The target is a protein from Amycolatopsis that contains a three-helix bundle dimerization domain, and the binder is a 116-residue nanobody.

Target sequence: MTDAHTIGDISSGQLEGRLAALTDRLARSYPAVPPDTVIRLVLNESGRFTYARVRSFVHILVERAARKQLDQRLTRS

Starting nanobody: QVQLVESGGGLVQPGGRLRLSCAASGFIFEDAIMQWYRQSPGTERELVAAIDVEGGSTDYGDSVKGRFTISRDNAKTTVYLEMNSLKPEDTATYYCSALDIDGEYWGRGTQVTVSS

Predicted starting complex, target first:
């Protein structure tokens, strides 16, 4: 049920699909990173924005944040 | 440092219009979701309108849909709220907010009062 103070809510099925698609794109873009690590980073970054009331756009920030973490991981040899 | 400075508030009669501006600095403006919130005394802060990074998409609260328009000018690092057909229930302090990968930032607000 949509909170009266939020806009752009999505269904749980749509959320699952967005996270799976993001994880697949990131795993392909970062083949040196174990897939379980990619999944964990995506879930961690998604959790950082659970407080955001603007639900319809937050997935763009999740992807940007996850890519930043993955880039930093590869530069820390 | 991040700064968000709202302007354009004031007193207006019912049915009137106002345009709010929010001048932003201290972050990469085009990487942020920009938002307008409002709050009346004794109520929770309400999300009114939001515009996606780089200005591609907008969304609105049900109570303002069709009357308010959010827009952004990335060259001026400014977000706008055009308010038409104003009603007494639109009376509130209006806050500009930015959300990026590093956090959420807030302005100090500008007062909008709709009264006869």
């Amino acid at each position: 049920m949509t909170d009266a103070h939020t806009i752009g809510d999505i269904s749980s099925g749509q959320l699952e699909g967005r996270l799976a698609a993001l994880t697949d794109r990131l795993a392909r873009s970062y083949p040196a990173v174990p897939p379980d690590t990619v999944i964990r980073l995506v879930l961690n970054e998604s959790g950082r924005f659970t407080y955001a009331r603007v639900r319809s756009f937050v997935h763009i920030l999740v992807e940007r944040a996850a890519r930043k973490q993955l880039d930093q991981r590869l530069t820390r040899s | 440092q991040v700064q968000l400075v709202e302007s354009g508030g004031g007193l207006v009669q019912p049915g009137g219009r106002l345009r709010l501006s929010c001048a932003a600095s201290g972050f990469i403006f085009e990487d942020a979701i920009m938002q307008w919130y409002r709050q009346s005394p004794g109520t929770e802060r309400e999300l009114v309108a939001a515009i996606d990074v780089e200005g591609g998409s907008t969304d609105y609260g049900d109570s303002v849909k069709g009357r308010f328009t959010i827009s952004r000018d990335n060259a001026k690092t400014t977000v706008y709220l055009e308010m038409n057909s104003l009603k007494p229930e639109d009376t509130a302090t209006y806050y500009c907010s930015a959300l990026d990968i590093d956090g959420e930032y807030w302005g100090r607000g500008t007062q909008v009062t709709v009264s006869s």

The site centres on a helical stretch of the target carrying Ser56, Phe57, Ile60, Leu61, Arg64, Ala65 and Lys68. Beside it lie the target's helical Arg48 and Phe49, the loop from Ala52 to Val54, and His5, Ile7 and Gly8 near the N terminus. Numbering is sequential along each chain and follows no antibody scheme.

All structures and binding outcomes here are computed, and none has been measured. Each mutant is compared with the baseline, the best design up to that point.

## T58N, D59G and D102N

The binder's Asp59, in CDR2, lies against target Ile7 and hydrogen-bonds to Ser56 and the Gly8 backbone. Binder Thr58 only grazes target Phe57, as Asp102 does Arg48 and Lys68. The triple mutant's affinity is estimated to be lower than the baseline's. It has no reliable pose. Glycine cannot make Asp59's side-chain hydrogen bonds, a plausible cost, though the three mutations cannot be separated.

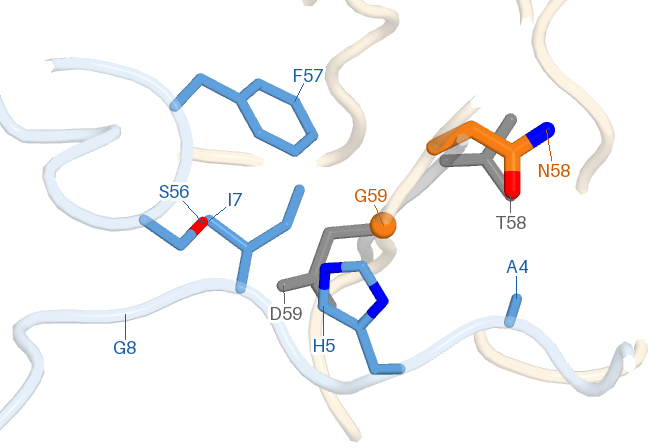
D59G and T58N near target Ile7, Gly8, Ser56 and Phe57, with old side chains gray, new ones orange and target residues blue. Each close-up shows one of several predicted models, with close polar atoms joined by dashes; some don't hold up in repeat predictions, and the text doesn't count them.

## I101E

In CDR3, the binder's Ile101 packs against target Leu61, Arg64 and Ala65, while its backbone hydrogen-bonds to Arg48. With glutamate here, predicted engagement is reduced, and the binder finds no convincing placement. Despite the basic residues nearby, this spot probably needs a nonpolar side chain that fits it.

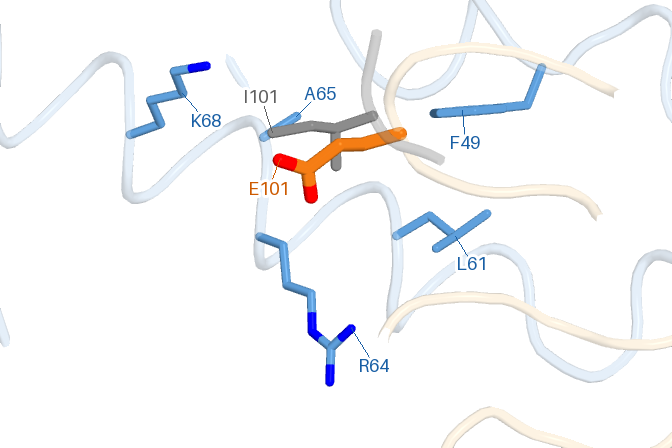
I101E among target Phe49, Leu61, Arg64, Ala65 and Lys68.

## I33V, A50E and D52Y

All three binder residues touch target Phe57, with Ile33 also reaching Leu61 and Ala50 reaching Val54. The mutant is expected to bind far less tightly than the baseline. Its pose is uncertain. Trimming one side chain, charging another and enlarging a third could each upset this hydrophobic patch.

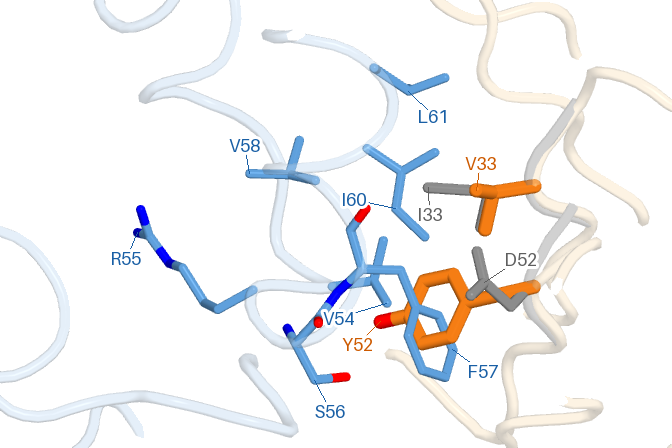
D52Y and I33V laid onto the earlier pose, beside target Val54, Phe57, Ile60 and Leu61.

## G103P

The binder's Gly103, in CDR3, makes no steady target contact. With proline, estimated affinity falls far below the baseline's, and no dependable pose emerges. Contacts don't explain this, but proline may forbid a backbone conformation the loop needs.

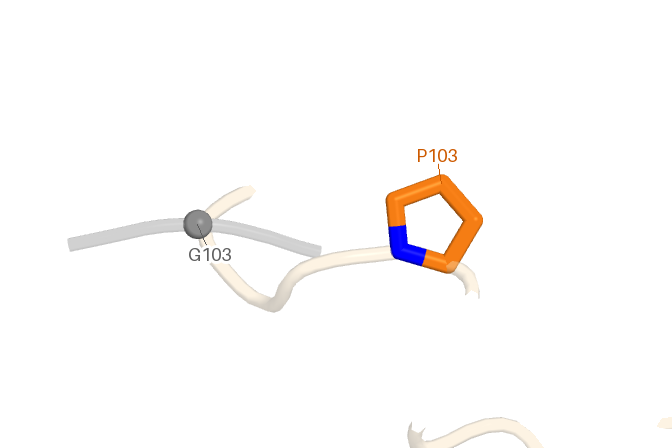
G103P laid onto the earlier pose, with no target residue close enough to draw.

## I101R

Arginine replaces the binder's Ile101, which rests on target Leu61, Arg64 and Ala65. Predicted engagement drops sharply, and the complex cannot be modelled with confidence. Both charges have now fared badly, suggesting a need for nonpolar packing, and repulsion from target Arg64 and Lys68 may add to arginine's cost.

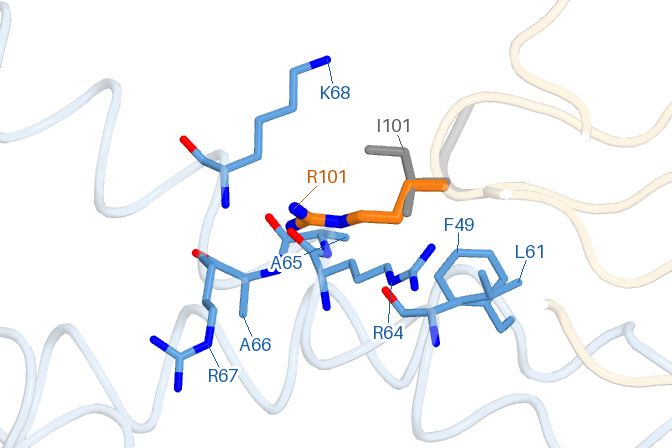
I101R laid onto the earlier pose, near target Phe49, Leu61, Arg64 and Lys68.

## G55K

The binder's Gly55, in CDR2, has no stable contact with the target. The lysine mutant is expected to bind more tightly and becomes the baseline.

Lys55 makes no steady contact either, but other binder residues shift. Asp52 leaves target Phe57 to pack on Ile60 and form a salt bridge with Arg64. Asp31 trades its own salt bridge with target Arg64 for a backbone hydrogen bond, and Gln35 loses target Val54. The benefit seems indirect, perhaps a reseating of CDR2.

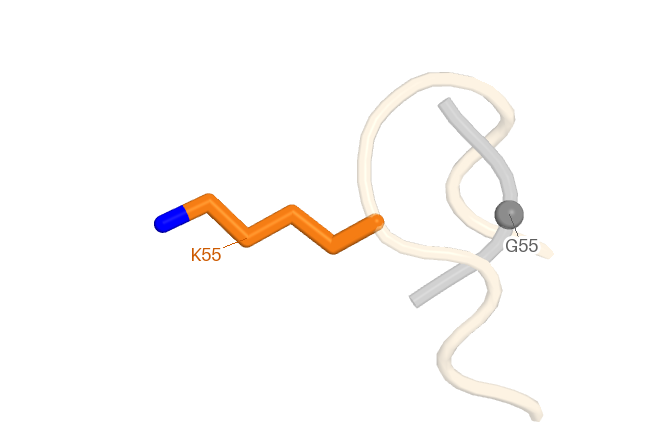
G55K with the old binder laid onto the new pose and no target residue close enough to draw.

## I33Y

The binder's Ile33, in CDR1, sits against target Phe57 and Leu61. With tyrosine, affinity is estimated to be far lower than the baseline's. The pose is unreliable, probably because the broad ring cannot reproduce isoleucine's fit.

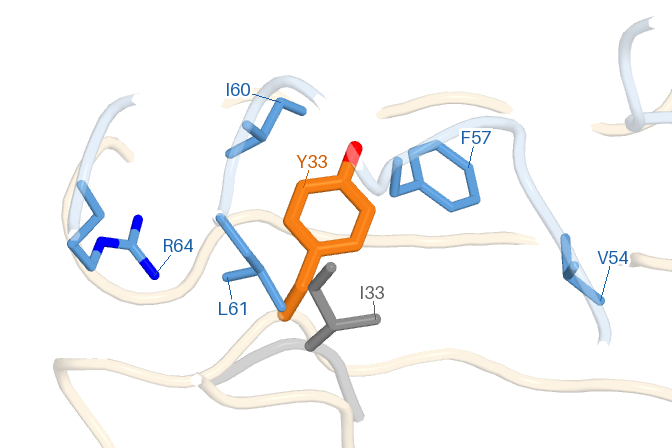
I33Y beside target Val54, Phe57, Ile60, Leu61 and Arg64.

## I33A

Here the binder's Ile33 is cut back to alanine where it meets target Phe57 and Leu61. Predicted engagement is greatly reduced, again without a trustworthy pose. Larger and smaller residues both fare badly, which suggests a closely fitted hydrophobic contact.

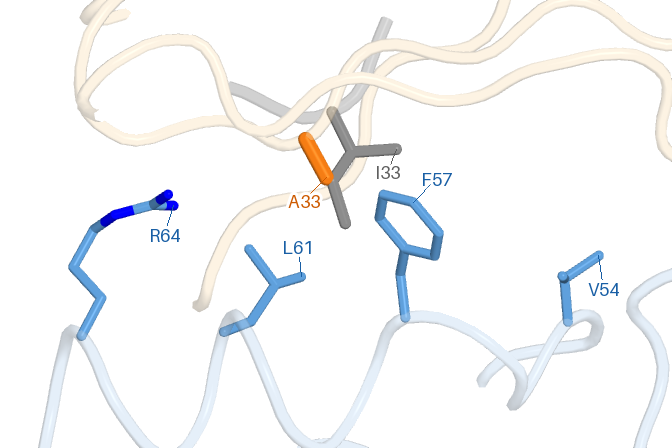
I33A facing target Val54, Phe57, Leu61 and Arg64.

## D52A

The binder's Asp52 now packs on target Ile60 and pairs with Arg64. The alanine mutant should, by prediction, bind about as well as the baseline, and is not kept. Ala52 rests on target Phe57 instead. Either the salt bridge is worth little or the nonpolar contact makes up for it.

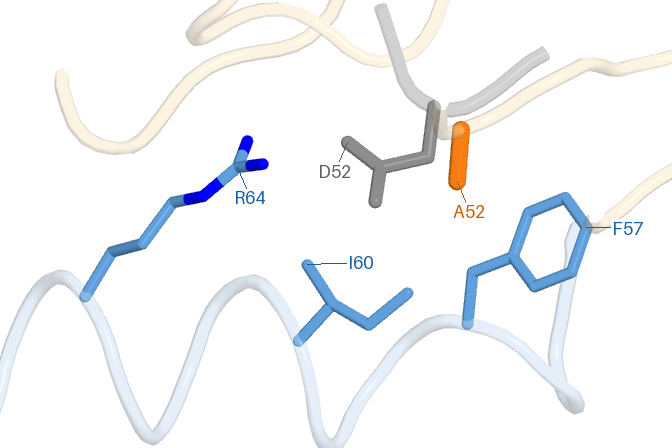
D52A near target Phe57, Ile60 and Arg64.

## A32I, I33V and D52S

Binder Ala32 brushes target Arg64, Ile33 lies on Phe57 and Leu61, and Asp52 contacts Ile60 and Arg64. This mutant's estimated affinity is far below the baseline's, and its placement is uncertain. Since the single mutants show position 33 to be sensitive, I33V is a reasonable suspect, though it is not isolated.

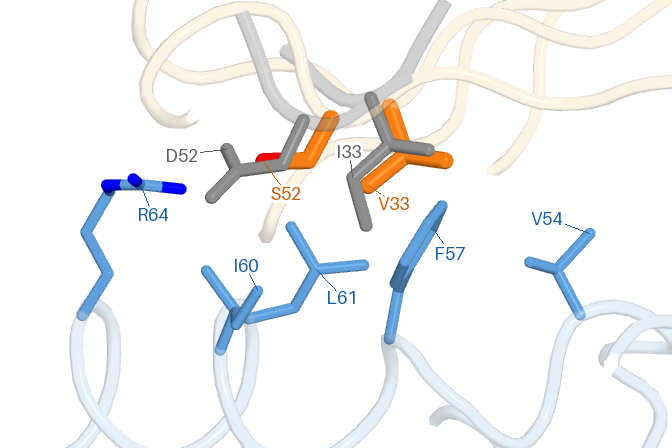
I33V and D52S near target Phe57, Ile60, Leu61 and Arg64.

## A32V

Valine replaces the binder's Ala32, which scarcely reaches target Arg64. Predicted engagement is comparable, so the baseline stands. Val32 is just as peripheral, and binder Asp31 loses its backbone hydrogen bond to target Arg64. There seems to be room here for a little bulk, but little for it to touch.

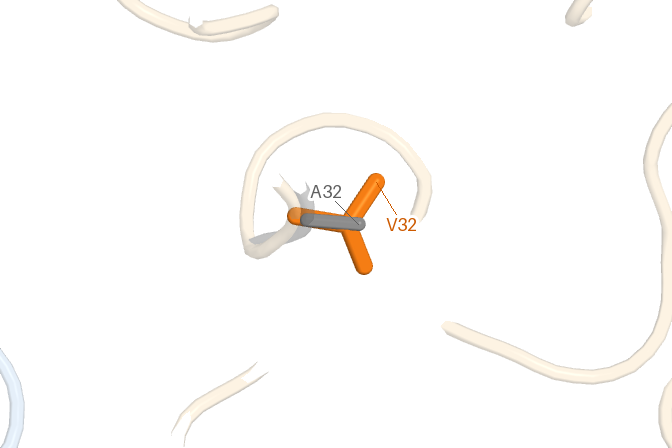
A32V, with no target residue close enough to draw.

## D52N

This mutation neutralizes the binder's Asp52, which contacts target Ile60 and Arg64. The mutant is expected to bind about as tightly as the baseline, which stays. Asn52 packs on target Phe57 and Ile60, while binder Ser57 loses touch with that phenylalanine. As with alanine, the salt bridge appears dispensable.

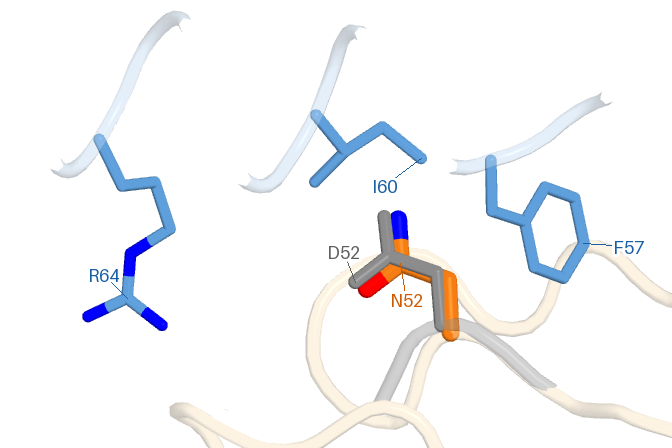
D52N beside target Phe57, Ile60 and Arg64.

## D31Y, I33M and D59Q

Binder Asp31 makes a backbone hydrogen bond with target Arg64, Ile33 packs on Phe57 and Leu61, and Asp59 hydrogen-bonds to Ser56. Affinity is estimated to be much lower than the baseline's, with no credible pose. Flexible methionine may fit position 33 poorly, but replacing either aspartate could also contribute.

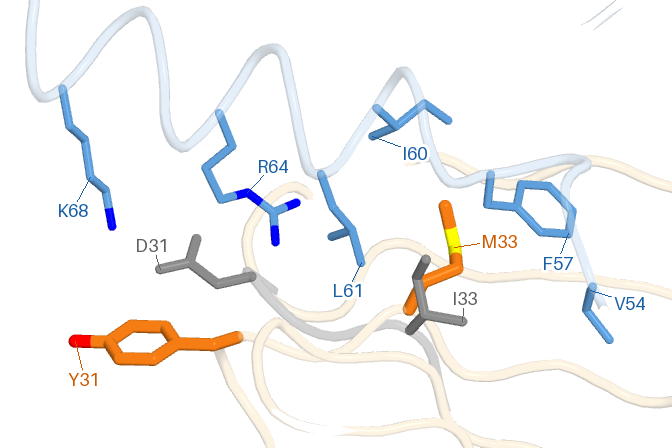
I33M and D31Y near target Phe57, Leu61, Arg64 and Lys68.

## I101L

In this baseline, the binder's Ile101 packs on target Phe49, Arg64 and Ala65, with its backbone bonded to Arg48. Substituting leucine greatly reduces predicted engagement.

Leu101 keeps the hydrogen bond but packs only on target Ala65. Binder Ala50 and Ser57 also lose their contacts, while Gln35 and Glu54 gain some. The two isomers differ only in branching, so this position apparently depends on shape as well as hydrophobicity.

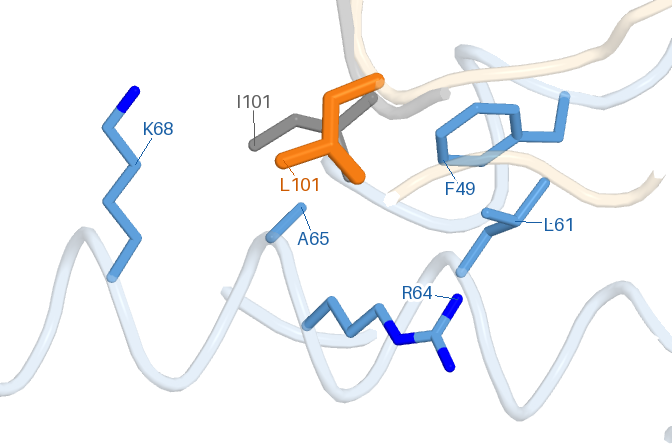
I101L among target Phe49, Leu61, Arg64, Ala65 and Lys68.

## I28T, E30R and E104D

Binder Ile28 has no steady target contact, Glu30 grazes target Arg64, and Glu104 grazes Tyr51. The mutant is expected to bind less tightly than the baseline. Thr28 and Arg30 make no steady contact, and Asp104 stays marginal. Binder Ala50, Ser57 and Leu99 each lose a packing partner, while Gln35 gains one. A positive charge near target Arg64 may be unwelcome, but the contacts single out no cause.

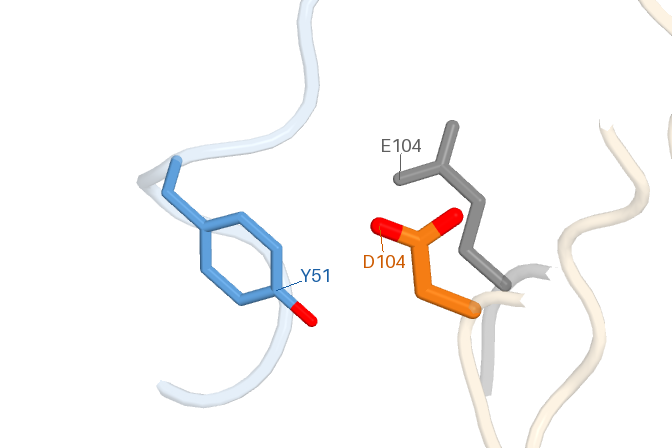
E104D beside target Tyr51.

## L99Q

The binder's Leu99, in CDR3, lies against target Tyr51 and Leu61. With glutamine, affinity is estimated to be higher, and this mutant becomes the baseline.

Gln99 keeps only target Leu61. In the binder, Gln35 regains target Val54, Asp52 regains Phe57 and Ile101 reaches Lys68, while Leu47 loses Val54 and Ala50 loses Phe57. Glutamine may suit a partly exposed position, packing with its stem while its amide stays solvated.

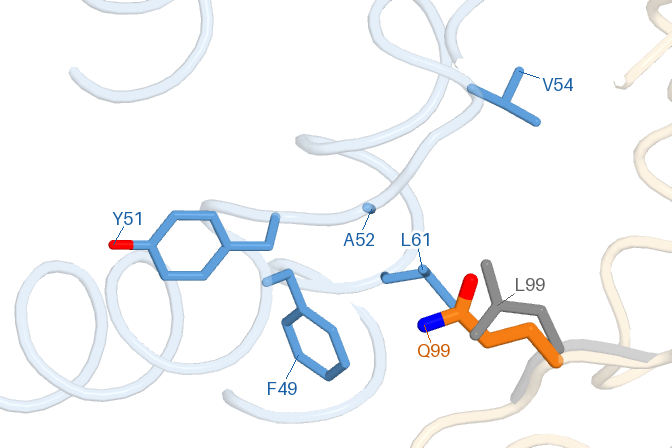
L99Q near target Phe49, Tyr51, Val54 and Leu61.

## D31E, I33L and E104L

Binder Asp31 has its backbone hydrogen bond with target Arg64, Ile33 lies on Phe57 and Leu61, and Glu104 now forms a salt bridge with Arg53. Predicted engagement falls far below the baseline's. Glu31 and Leu33 keep the same partners, while Leu104 has none. The lost salt bridge need not be the cause, since leucine could fit position 33 less well even while touching the same residues.

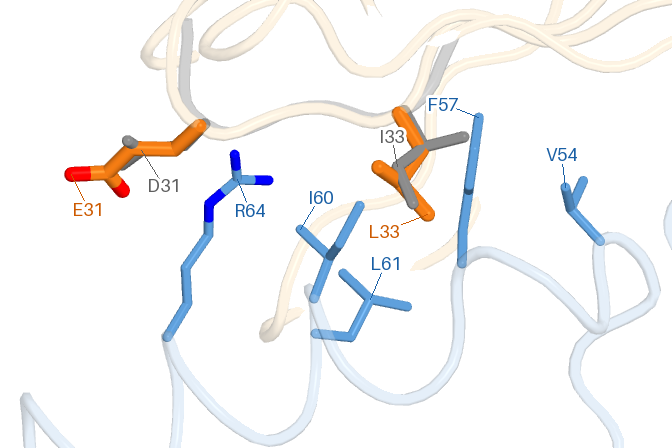
I33L and D31E near target Phe57, Ile60, Leu61 and Arg64.

## E30S, D52A and E104Q

Binder Glu30 barely reaches target Arg64, Asp52 packs on Phe57 and Ile60 and pairs with Arg64, and Glu104 pairs with Arg53. The mutant is expected to bind more tightly, and all three mutations are carried forward.

Ser30 makes a backbone hydrogen bond with target Arg64, Ala52 rests on Phe57, and Gln104 has no steady contact. Binder Ile101 picks up target Leu61, while Asp102 loses a salt bridge with Lys68. Shedding three salt bridges suggests that these ion pairs contribute little. D52A alone made little difference on an earlier baseline, but no single mutation can take the credit here.

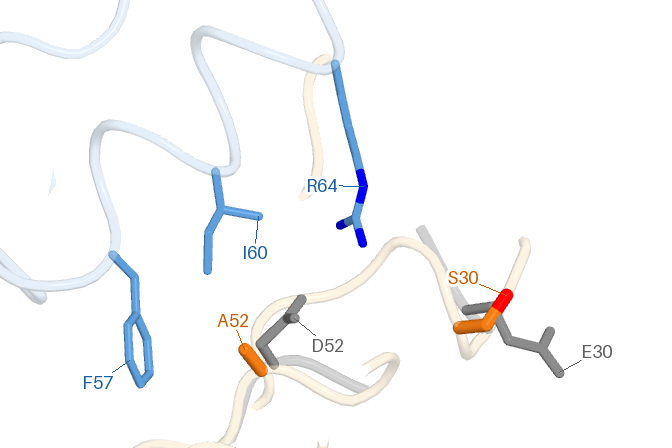
D52A and E30S near target Phe57, Ile60 and Arg64.

## I33L, I51L and Q99W

Binder Ile33 and Gln99 both pack on target Leu61, with Ile33 also on Phe57, which binder Ile51 only brushes. Estimated affinity is far lower than the baseline's, and no reliable pose is found. Tryptophan may crowd the interface, but every mutant that replaces Ile33 has fared very badly, so the blame remains unassigned.

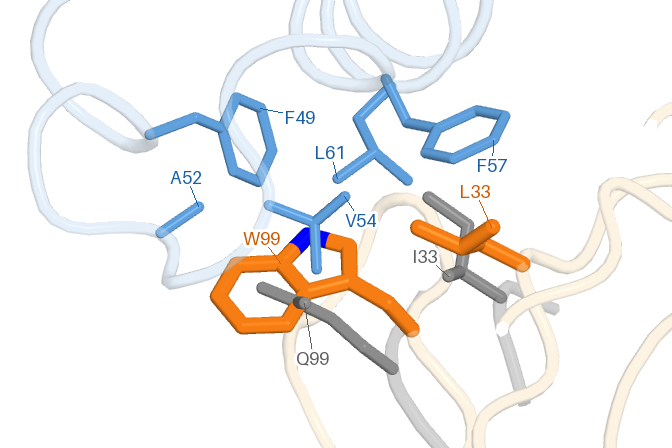
Q99W and I33L near target Phe49, Val54, Phe57 and Leu61.

## What this target wants

The best design carries E30S, D52A, G55K, L99Q and E104Q. It has a confidently modelled interface and is predicted to bind far better than the starting nanobody.

Final nanobody: QVQLVESGGGLVQPGGRLRLSCAASGFIFSDAIMQWYRQSPGTERELVAAIAVEKGSTDYGDSVKGRFTISRDNAKTTVYLEMNSLKPEDTATYYCSAQDIDGQYWGRGTQVTVSS

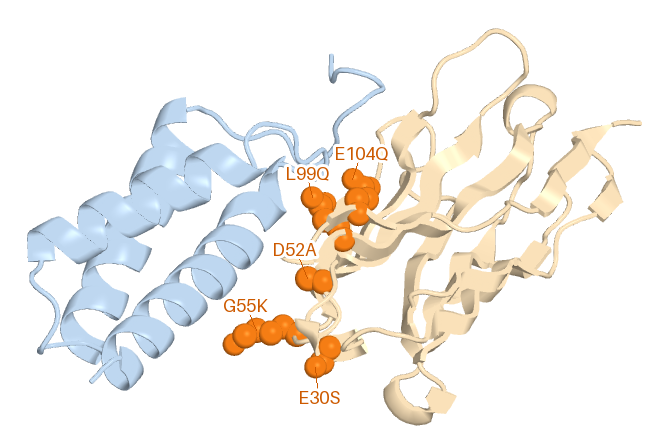
The whole final complex, with the target pale blue, the binder pale orange and the side chains that differ from the start as orange spheres.

The predictions favor two closely fitted isoleucines on the binder: Ile33 against target Phe57 and Leu61, and Ile101 against Phe49, Leu61, Arg64 and Ala65, with its backbone bonded to Arg48. Around them, they favor glutamine over leucine at binder position 99 and lysine over glycine at 55, and accept alanine, asparagine or aspartate at 52.

Target Arg64 is held by backbone hydrogen bonds with binder Ser30 and Asp31 and a salt bridge from Glu54, while binder Asp59 bonds to target Ser56. The framework helps too, with binder Tyr37 and Leu47 on target Arg53 and Glu44 on His5, though these positions are never varied.

The predictions argue against replacing either isoleucine, even with leucine, against charge at binder position 101, and against proline at 103. On this arginine-rich surface, they appear to reward exact nonpolar fit more than the number of salt bridges.